The starting design is a 118-residue nanobody that sets all three of its complementarity-determining regions (CDRs) against a patch of strands and loop on a Rieske domain-containing protein from Candidatus Marsarchaeota group 2. All structures and effects on binding described here are computed, not measured.

Target sequence: MDGYVAVARRSEVKPGFIKPFRYKGKRYVLVEYGGTLYCFDGLCPHEEGPLEFGQMYDKYLYCSYHQAVFDVTSGKPLPGSPTENGLNSHPVSVRDGTVYVML

Starting nanobody: QVQLQESGGGLVQPGGSLRLSCAASGSTSGIFITGWYRQVPGKERELVATIFSGGATIFADSARGRFTISRGNAKNTVYLQMNNLKPEDTAVYYCWSIDRRNLNEPTWGQGTQVTVSS

Predicted complex (target, then binder):
């Protein structure tokens, strides 16, 4: 798969947990909702807080630094979040128990 | 430990308003979600509104535009302001919260009855 990088085993990504990884010096996170995996840049877009130390609940990803909340299905912040900037997402593919991300 | 105490329920006429309060006590510094579910007898609890510690909010479609959710000055109390109430809003309303360290163990209040009837 051109452009895709193996980053985790599928079993390492569970609902309610944030799986961090690094690639070429940049931070990323993997999360799961409804059986679907999502990958984002690992820093909150406005405030650079590391998302790996946040919280995942249902479809919502919470950044603890400035308490922004994002809907992972769209990458968009919820109304009332301290930022209007969304998460930068990256395509995810799962194959033979391995998680691949286009980075 | 966190304990939640609801208040403000009661009987109102259609079109009326109520303000529910949820007071949190105990080890409240880890709470990052507080909200309200409601339950009609014989049905599952359904989400009404949620507020995150940073102010972000979620509303069920049935509540959007009619209800607001906010924190009190002391930040240990969350309010649900319910306006233009309808008979279908009749339910027991439960406050609930999630601590960032115990994501699988929500805390629930005991519930407060809201009845909308002419």
């Amino acid at each position: 798969m051109d452009g895709y990088v193996a980053v985790a085993r599928r079993s390492e990504v569970k609902p309610g947990f944030i799986k961090p990884f690094r690639y070429k010096g940049k931070r990323y996170v993997l999360v799961e909702y409804g059986g679907t995996l999502y990958c984002f840049d690992g820093l909150c877009p406005h405030e650079e807080g590391p998302l790996e130390f946040g919280q995942m609940y249902d479809k919502y990803l919470y950044c603890s630094y400035h308490q922004a909340v994002f809907d992972v299905t769209s990458g968009k912040p919820l109304p009332g979040s301290p930022t209007e900037n969304g998460l930068n997402s990256h395509p995810v593919s799962v194959r033979d128990g391995t998680v691949y991300v286009m980075l | 430990q966190v304990q939640l105490q609801e208040s403000g329920g009661g009987l109102v006429q259609p079109g009326g308003s109520l303000r529910l309060s949820c007071a949190a006590s105990g080890s409240t510094s880890g709470i990052f979600i507080t909200g309200w579910y409601r339950q009609v007898p014989g049905k599952e609890r359904e989400l009404v509104a949620t507020i995150f510690s940073g102010g972000a909010t979620i509303f069920a479609d049935s509540a959007r535009g009619r209800f607001t959710i906010s924190r009190g000055n002391a930040k240990n109390t969350v309010y649900l302001q319910m306006n233009n109430l309808k008979p279908e809003d009749t339910a027991v309303y439960y406050c609930w919260s999630i601590d960032r360290r115990n994501l699988n163990e929500p805390t629930w209040g005991q519930g407060t009855q809201v009845t909308v009837s002419s």

Numbering runs sequentially along each chain and follows no antibody scheme. In CDR1, Phe32 rests on target Gln55 and Ile33 on target Tyr57. CDR3 reaches the same pair, with Trp96 and Ile98 against the tyrosine and Arg100 against the glutamine. In CDR2, Phe52, Ala56 and Ile58 share a hydrophobic surface formed by target Tyr60, Val69 and Leu78. Binder Ser53 hydrogen-bonds to target Tyr62, and binder Thr57 makes a backbone-to-backbone hydrogen bond with target Pro79.

## Mutant 1

Ile33Tyr is expected to reduce affinity. The original isoleucine lies against target Tyr57, whereas the mutant cannot be placed reliably on the target. A long, rigid ring may not fit this space. The starting sequence remains the working design.

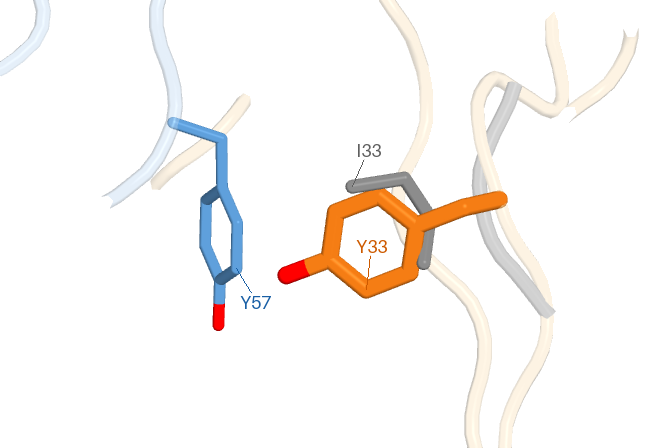
Ile33Tyr is overlaid on the earlier pose beside target Tyr57, with the old side chain gray, the new one orange and the target blue. The close-ups each come from a single predicted structure, whose polar contacts are dashed; only those that persist from model to model count as bonds in the text.

## Mutant 2

Asn104Lys + Pro106Lys leaves predicted affinity about the same and is not kept. Neither original CDR3 residue has a stable target contact, nor does Lys104. Lys106 gains a hydrogen bond to target Tyr57 while binder Trp96 loses its packing there, so the changes may cancel.

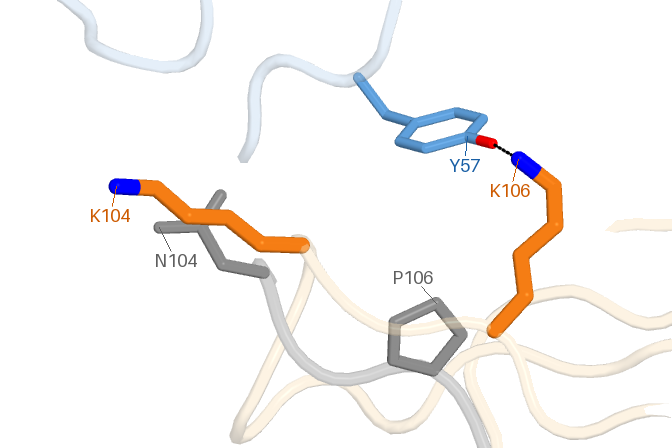
Asn104Lys + Pro106Lys is shown with target Tyr57.

## Mutant 3

Predicted binding is weaker for Phe52Leu + Ser53Ile + Arg100Tyr. The mutations remove the ring covering the target's hydrophobic patch, the hydroxyl bonded to target Tyr62 and the arginine against target Gln55. No dependable pose emerges, and any of these losses could be responsible.

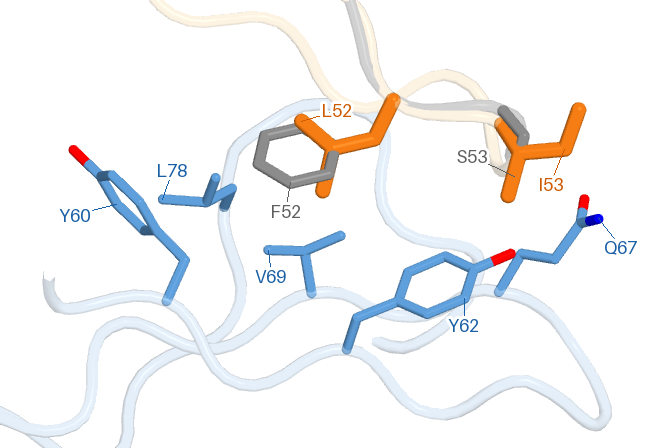
Phe52Leu + Ser53Ile is overlaid on the earlier pose with target Tyr60, Tyr62, Gln67, Val69 and Leu78.

## Mutant 4

Thr57Phe + Ile98Leu ranks better and becomes the working design. Binder Phe57 preserves the backbone bond to target Pro79 and adds packing against Pro79 and Gly80. Leu98 touches target Tyr57 as isoleucine does, although binder Trp96 loses that contact. Aromatic rings pack well on proline, which plausibly explains the gain, but the two mutations are not separated here.

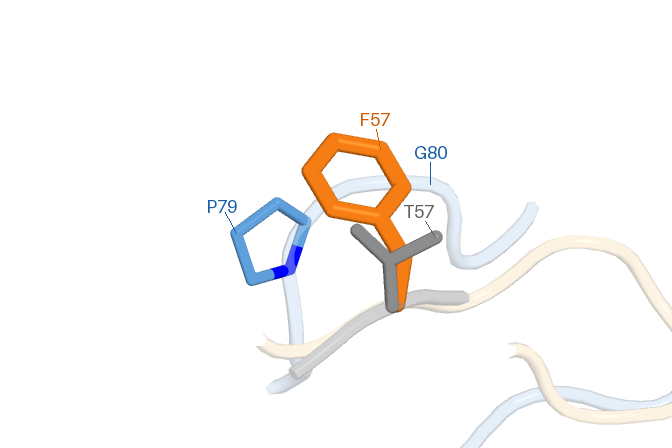
Thr57Phe is shown with target Pro79 and Gly80.

## Mutant 5

With Ile58Asp, predicted affinity increases. Aspartate retains the isoleucine's contacts with target Tyr60 and Leu78, adding a salt bridge to target Lys59 and a hydrogen bond to Tyr60. A carboxylate appears to suit this polar edge of the hydrophobic patch. Elsewhere, binder Trp96 regains target Tyr57, and binder Ser53 loses its bond to target Tyr62. The mutation is carried forward.

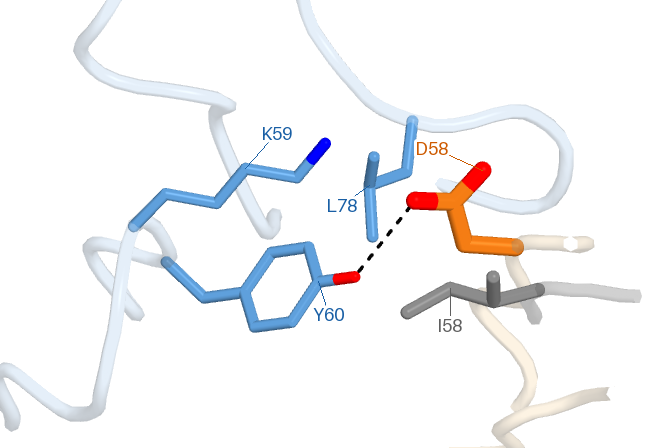
Ile58Asp is shown with target Lys59, Tyr60 and Leu78.

## Mutant 6

Phe52Tyr + Asp58Lys ranks far worse, and its position on the target is uncertain. Lysine replaces the salt-bridge partner of target Lys59 with a like charge, while tyrosine brings a hydroxyl to a largely nonpolar contact. Either could disrupt the interface.

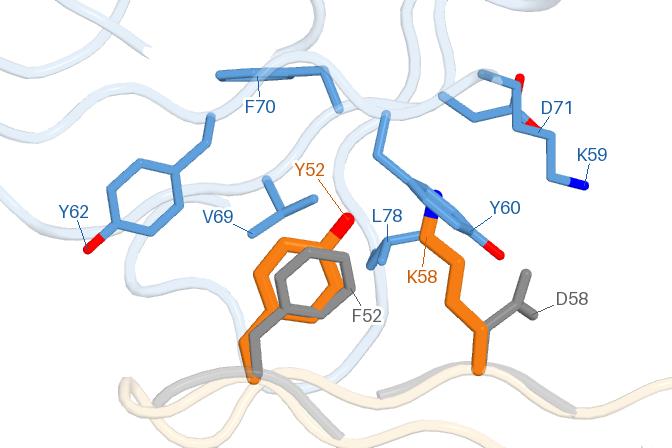
Phe52Tyr + Asp58Lys is overlaid on the earlier pose among target residues including Lys59, Tyr60, Val69 and Leu78.

## Mutant 7

Phe32Leu is expected to enhance affinity and joins the working design. Phenylalanine at this stage touches target Gln55 and Tyr62, and leucine touches both too. The smaller side chain may fit more comfortably, but the contacts alone do not explain the gain.

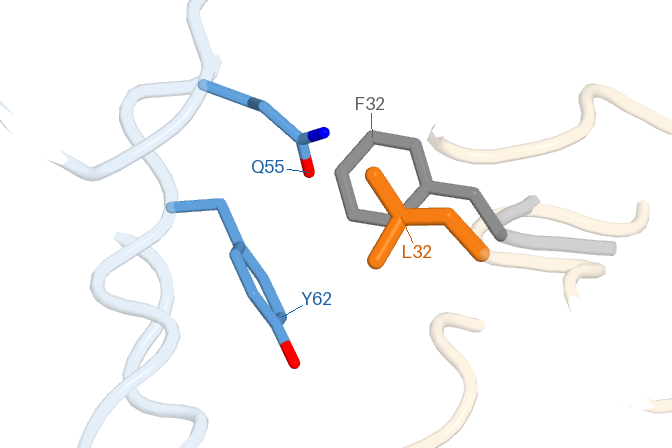
Phe32Leu is shown with target Gln55 and Tyr62.

## Mutant 8

Predicted binding is essentially unchanged by Phe57Tyr. Tyrosine keeps the backbone bond and packing with target Pro79, though not the contact with Gly80. Either ring seems adequate, and phenylalanine stays.

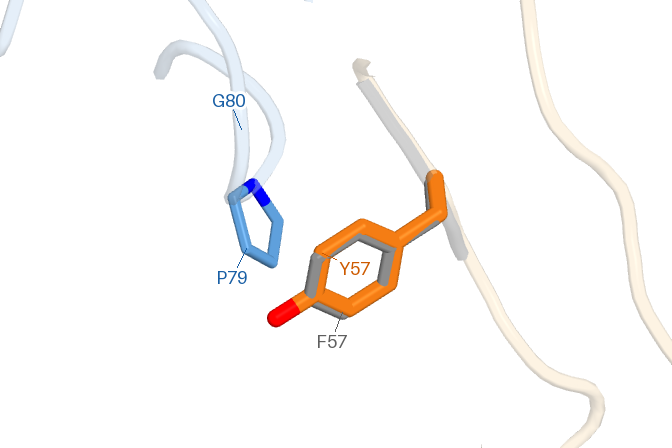
Phe57Tyr is shown with target Pro79 and Gly80.

## Mutant 9

For Gly30Ser + Thr34Met + Pro106Lys, predicted binding is stronger, and all three mutations are kept. Neither CDR1 position engages the target consistently, before or after. Lys106 again hydrogen-bonds to target Tyr57 as binder Trp96 loses contact. Because that exchange brings no net gain in mutant 2, the CDR1 mutations may help indirectly, or lysine may suit the updated design better.

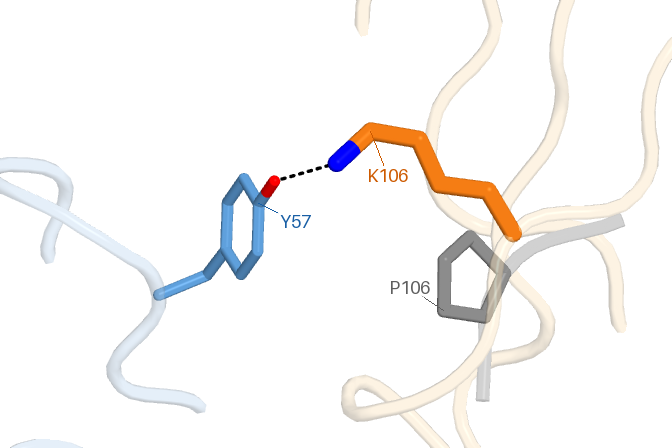
Pro106Lys is shown with target Tyr57.

## Mutant 10

Predicted affinity decreases sharply with Phe52Met + Gly54Asp + Phe57Ile, which yields no trustworthy pose. CDR2 loses one ring from target Tyr60, Tyr62, Val69 and Leu78, and another from target Pro79. Binder Gly54 only grazes target Gln67 and Gly80, and there may be little room for a charged replacement. The individual costs are unresolved.

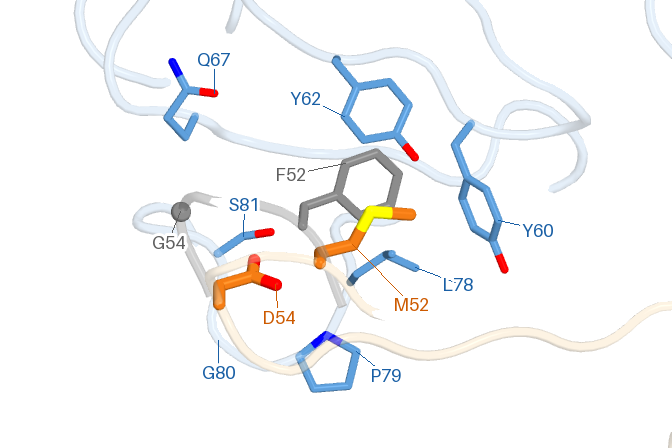
Phe52Met + Gly54Asp is overlaid on the earlier pose among target residues including Tyr60, Tyr62, Gln67, Leu78 and Gly80.

## Mutant 11

Phe57Thr + Leu98Gln is expected to reduce affinity greatly. Threonine holds the backbone bond to target Pro79 but gives up the packing. Gln98 still lies against target Tyr57 and adds a hydrogen bond to it, while binder Leu32 loses target Gln55. The new bond apparently cannot offset the lost nonpolar surface.

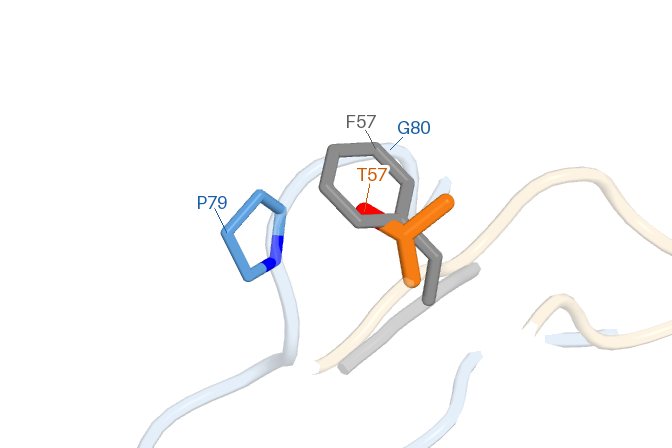
Phe57Thr is shown with target Pro79 and Gly80.

## Mutant 12

Leu32Phe + Phe57Thr, which restores two starting residues, ranks far worse. Binder position 32 keeps target Gln55 and Tyr62, but threonine again retains only the backbone bond to target Pro79. Binder Leu103 also loses its contact with target Tyr57. Given mutants 4 and 7, both reversions probably contribute.

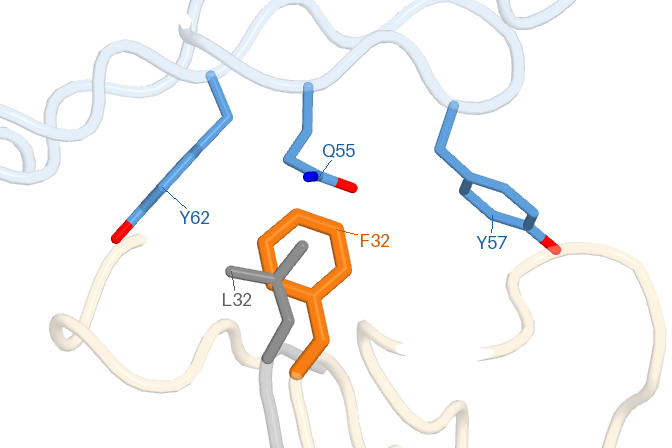
Leu32Phe is shown with target Gln55, Tyr57 and Tyr62.

## Mutant 13

Ala56Leu makes predicted binding much weaker. Alanine nestles against target Val69 and Leu78, whereas the leucine mutant has no well-defined binding mode. The site probably has room for little more than a methyl group, despite its hydrophobic character.

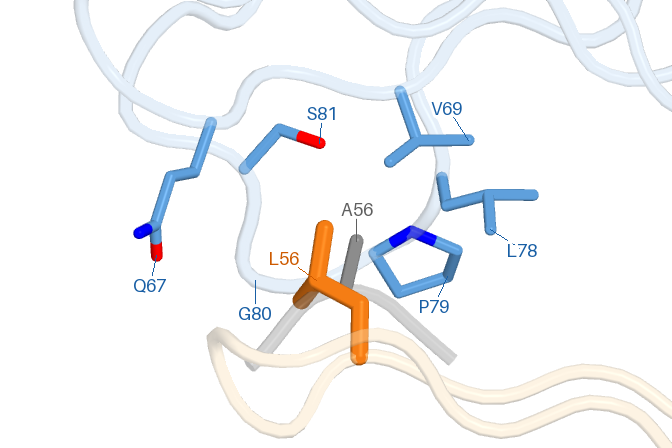
Ala56Leu is overlaid on the earlier pose with target Gln67, Val69 and Leu78 through Ser81.

## Mutant 14

Predicted affinity decreases with Phe57Ile. Both the backbone bond and the packing with target Pro79 persist, so no lost contact accounts for the result. Since tyrosine is tolerated, a flat ring may cover the proline better than a branched aliphatic chain does.

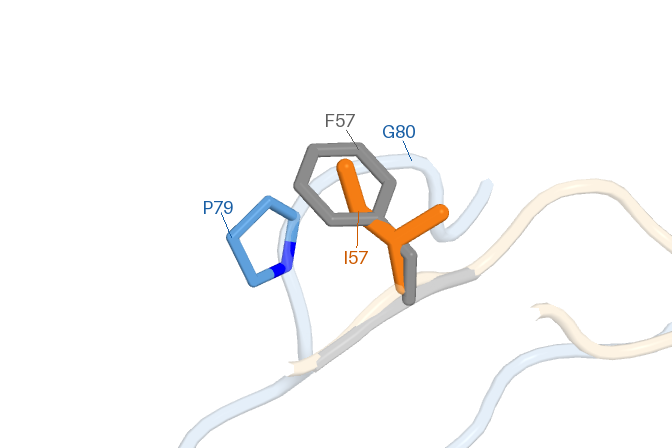
Phe57Ile is shown with target Pro79 and Gly80.

## Mutant 15

Ile33Leu + Phe57Thr + Asp58Ile ranks far worse. Leu33 still meets target Tyr57, but threonine forfeits the packing on target Pro79, and isoleucine the polar bonds to target Lys59 and Tyr60. Binder Leu103 and Lys106 also part from target Tyr57. Binder Ser53, Trp96 and Arg100 recover their starting contacts, which appears insufficient to compensate.

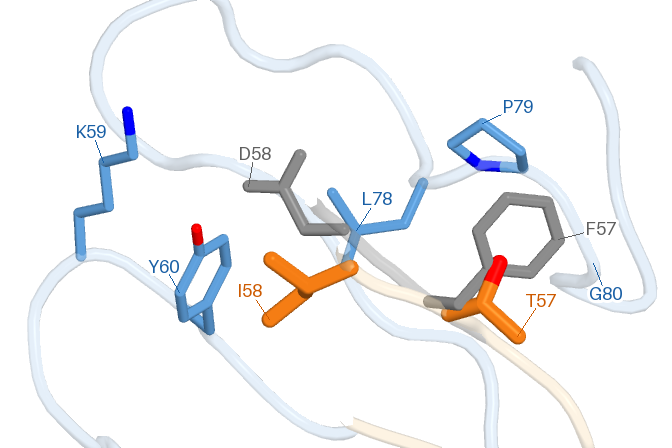
Phe57Thr + Asp58Ile is shown with target Lys59, Tyr60, Leu78, Pro79 and Gly80.

## Mutant 16

With Asp58Leu, predicted binding is far weaker. Leucine still touches target Tyr60 but loses the hydrogen bond to it, the salt bridge to target Lys59 and the contact with target Leu78. Binder Ser53 regains its bond to target Tyr62. Together with mutant 5, this suggests that the carboxylate is worth more here than hydrophobic bulk.

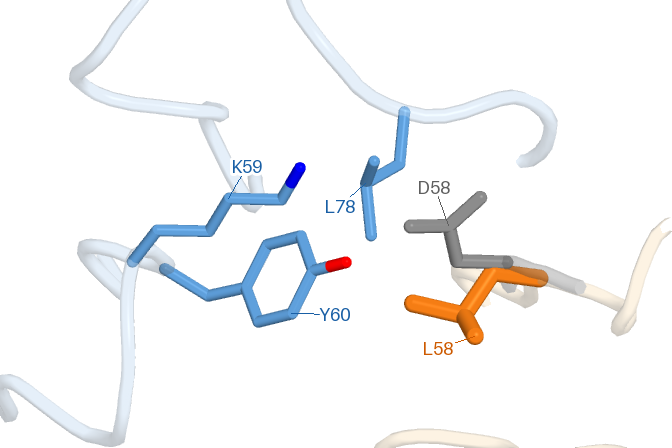
Asp58Leu is shown with target Lys59, Tyr60 and Leu78.

## What the predictions favor

The best design is mutant 9, which ranks far better than the start and has a confidently modelled interface. It carries Gly30Ser + Phe32Leu + Thr34Met + Thr57Phe + Ile58Asp + Ile98Leu + Pro106Lys.

Final nanobody: QVQLQESGGGLVQPGGSLRLSCAASGSTSSILIMGWYRQVPGKERELVATIFSGGAFDFADSARGRFTISRGNAKNTVYLQMNNLKPEDTAVYYCWSLDRRNLNEKTWGQGTQVTVSS

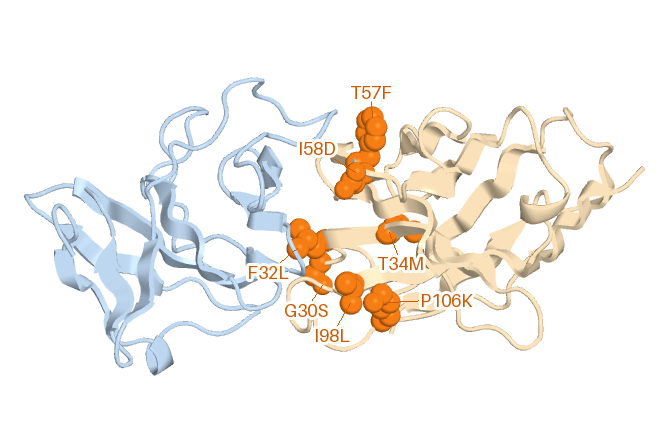
The final complex is shown with the target pale blue, the binder pale orange and side chains that differ from the start as orange spheres.

The clearest preferences lie in CDR2. The predictions favor aspartate at binder position 58, facing target Lys59 and Tyr60, an aromatic ring at 57 over target Pro79, and a small residue at 56 against target Val69 and Leu78. Binder Phe52 spans the hydrophobic patch, and every mutant replacing it ranks worse, although each carries other mutations too.

Around target Gln55, Tyr57 and Tyr62, the favored binder residues are mostly medium-sized and aliphatic: Leu32, Ile33, Leu98 and Leu103. Only positions 32 and 33 are tested singly, and the separate value of the hydrogen bond from binder Lys106 remains uncertain. The predictions argue against phenylalanine at binder position 32, tyrosine at 33, added bulk at 56, loss of the ring at 57, and a hydrophobic or, probably, a positively charged side chain at 58.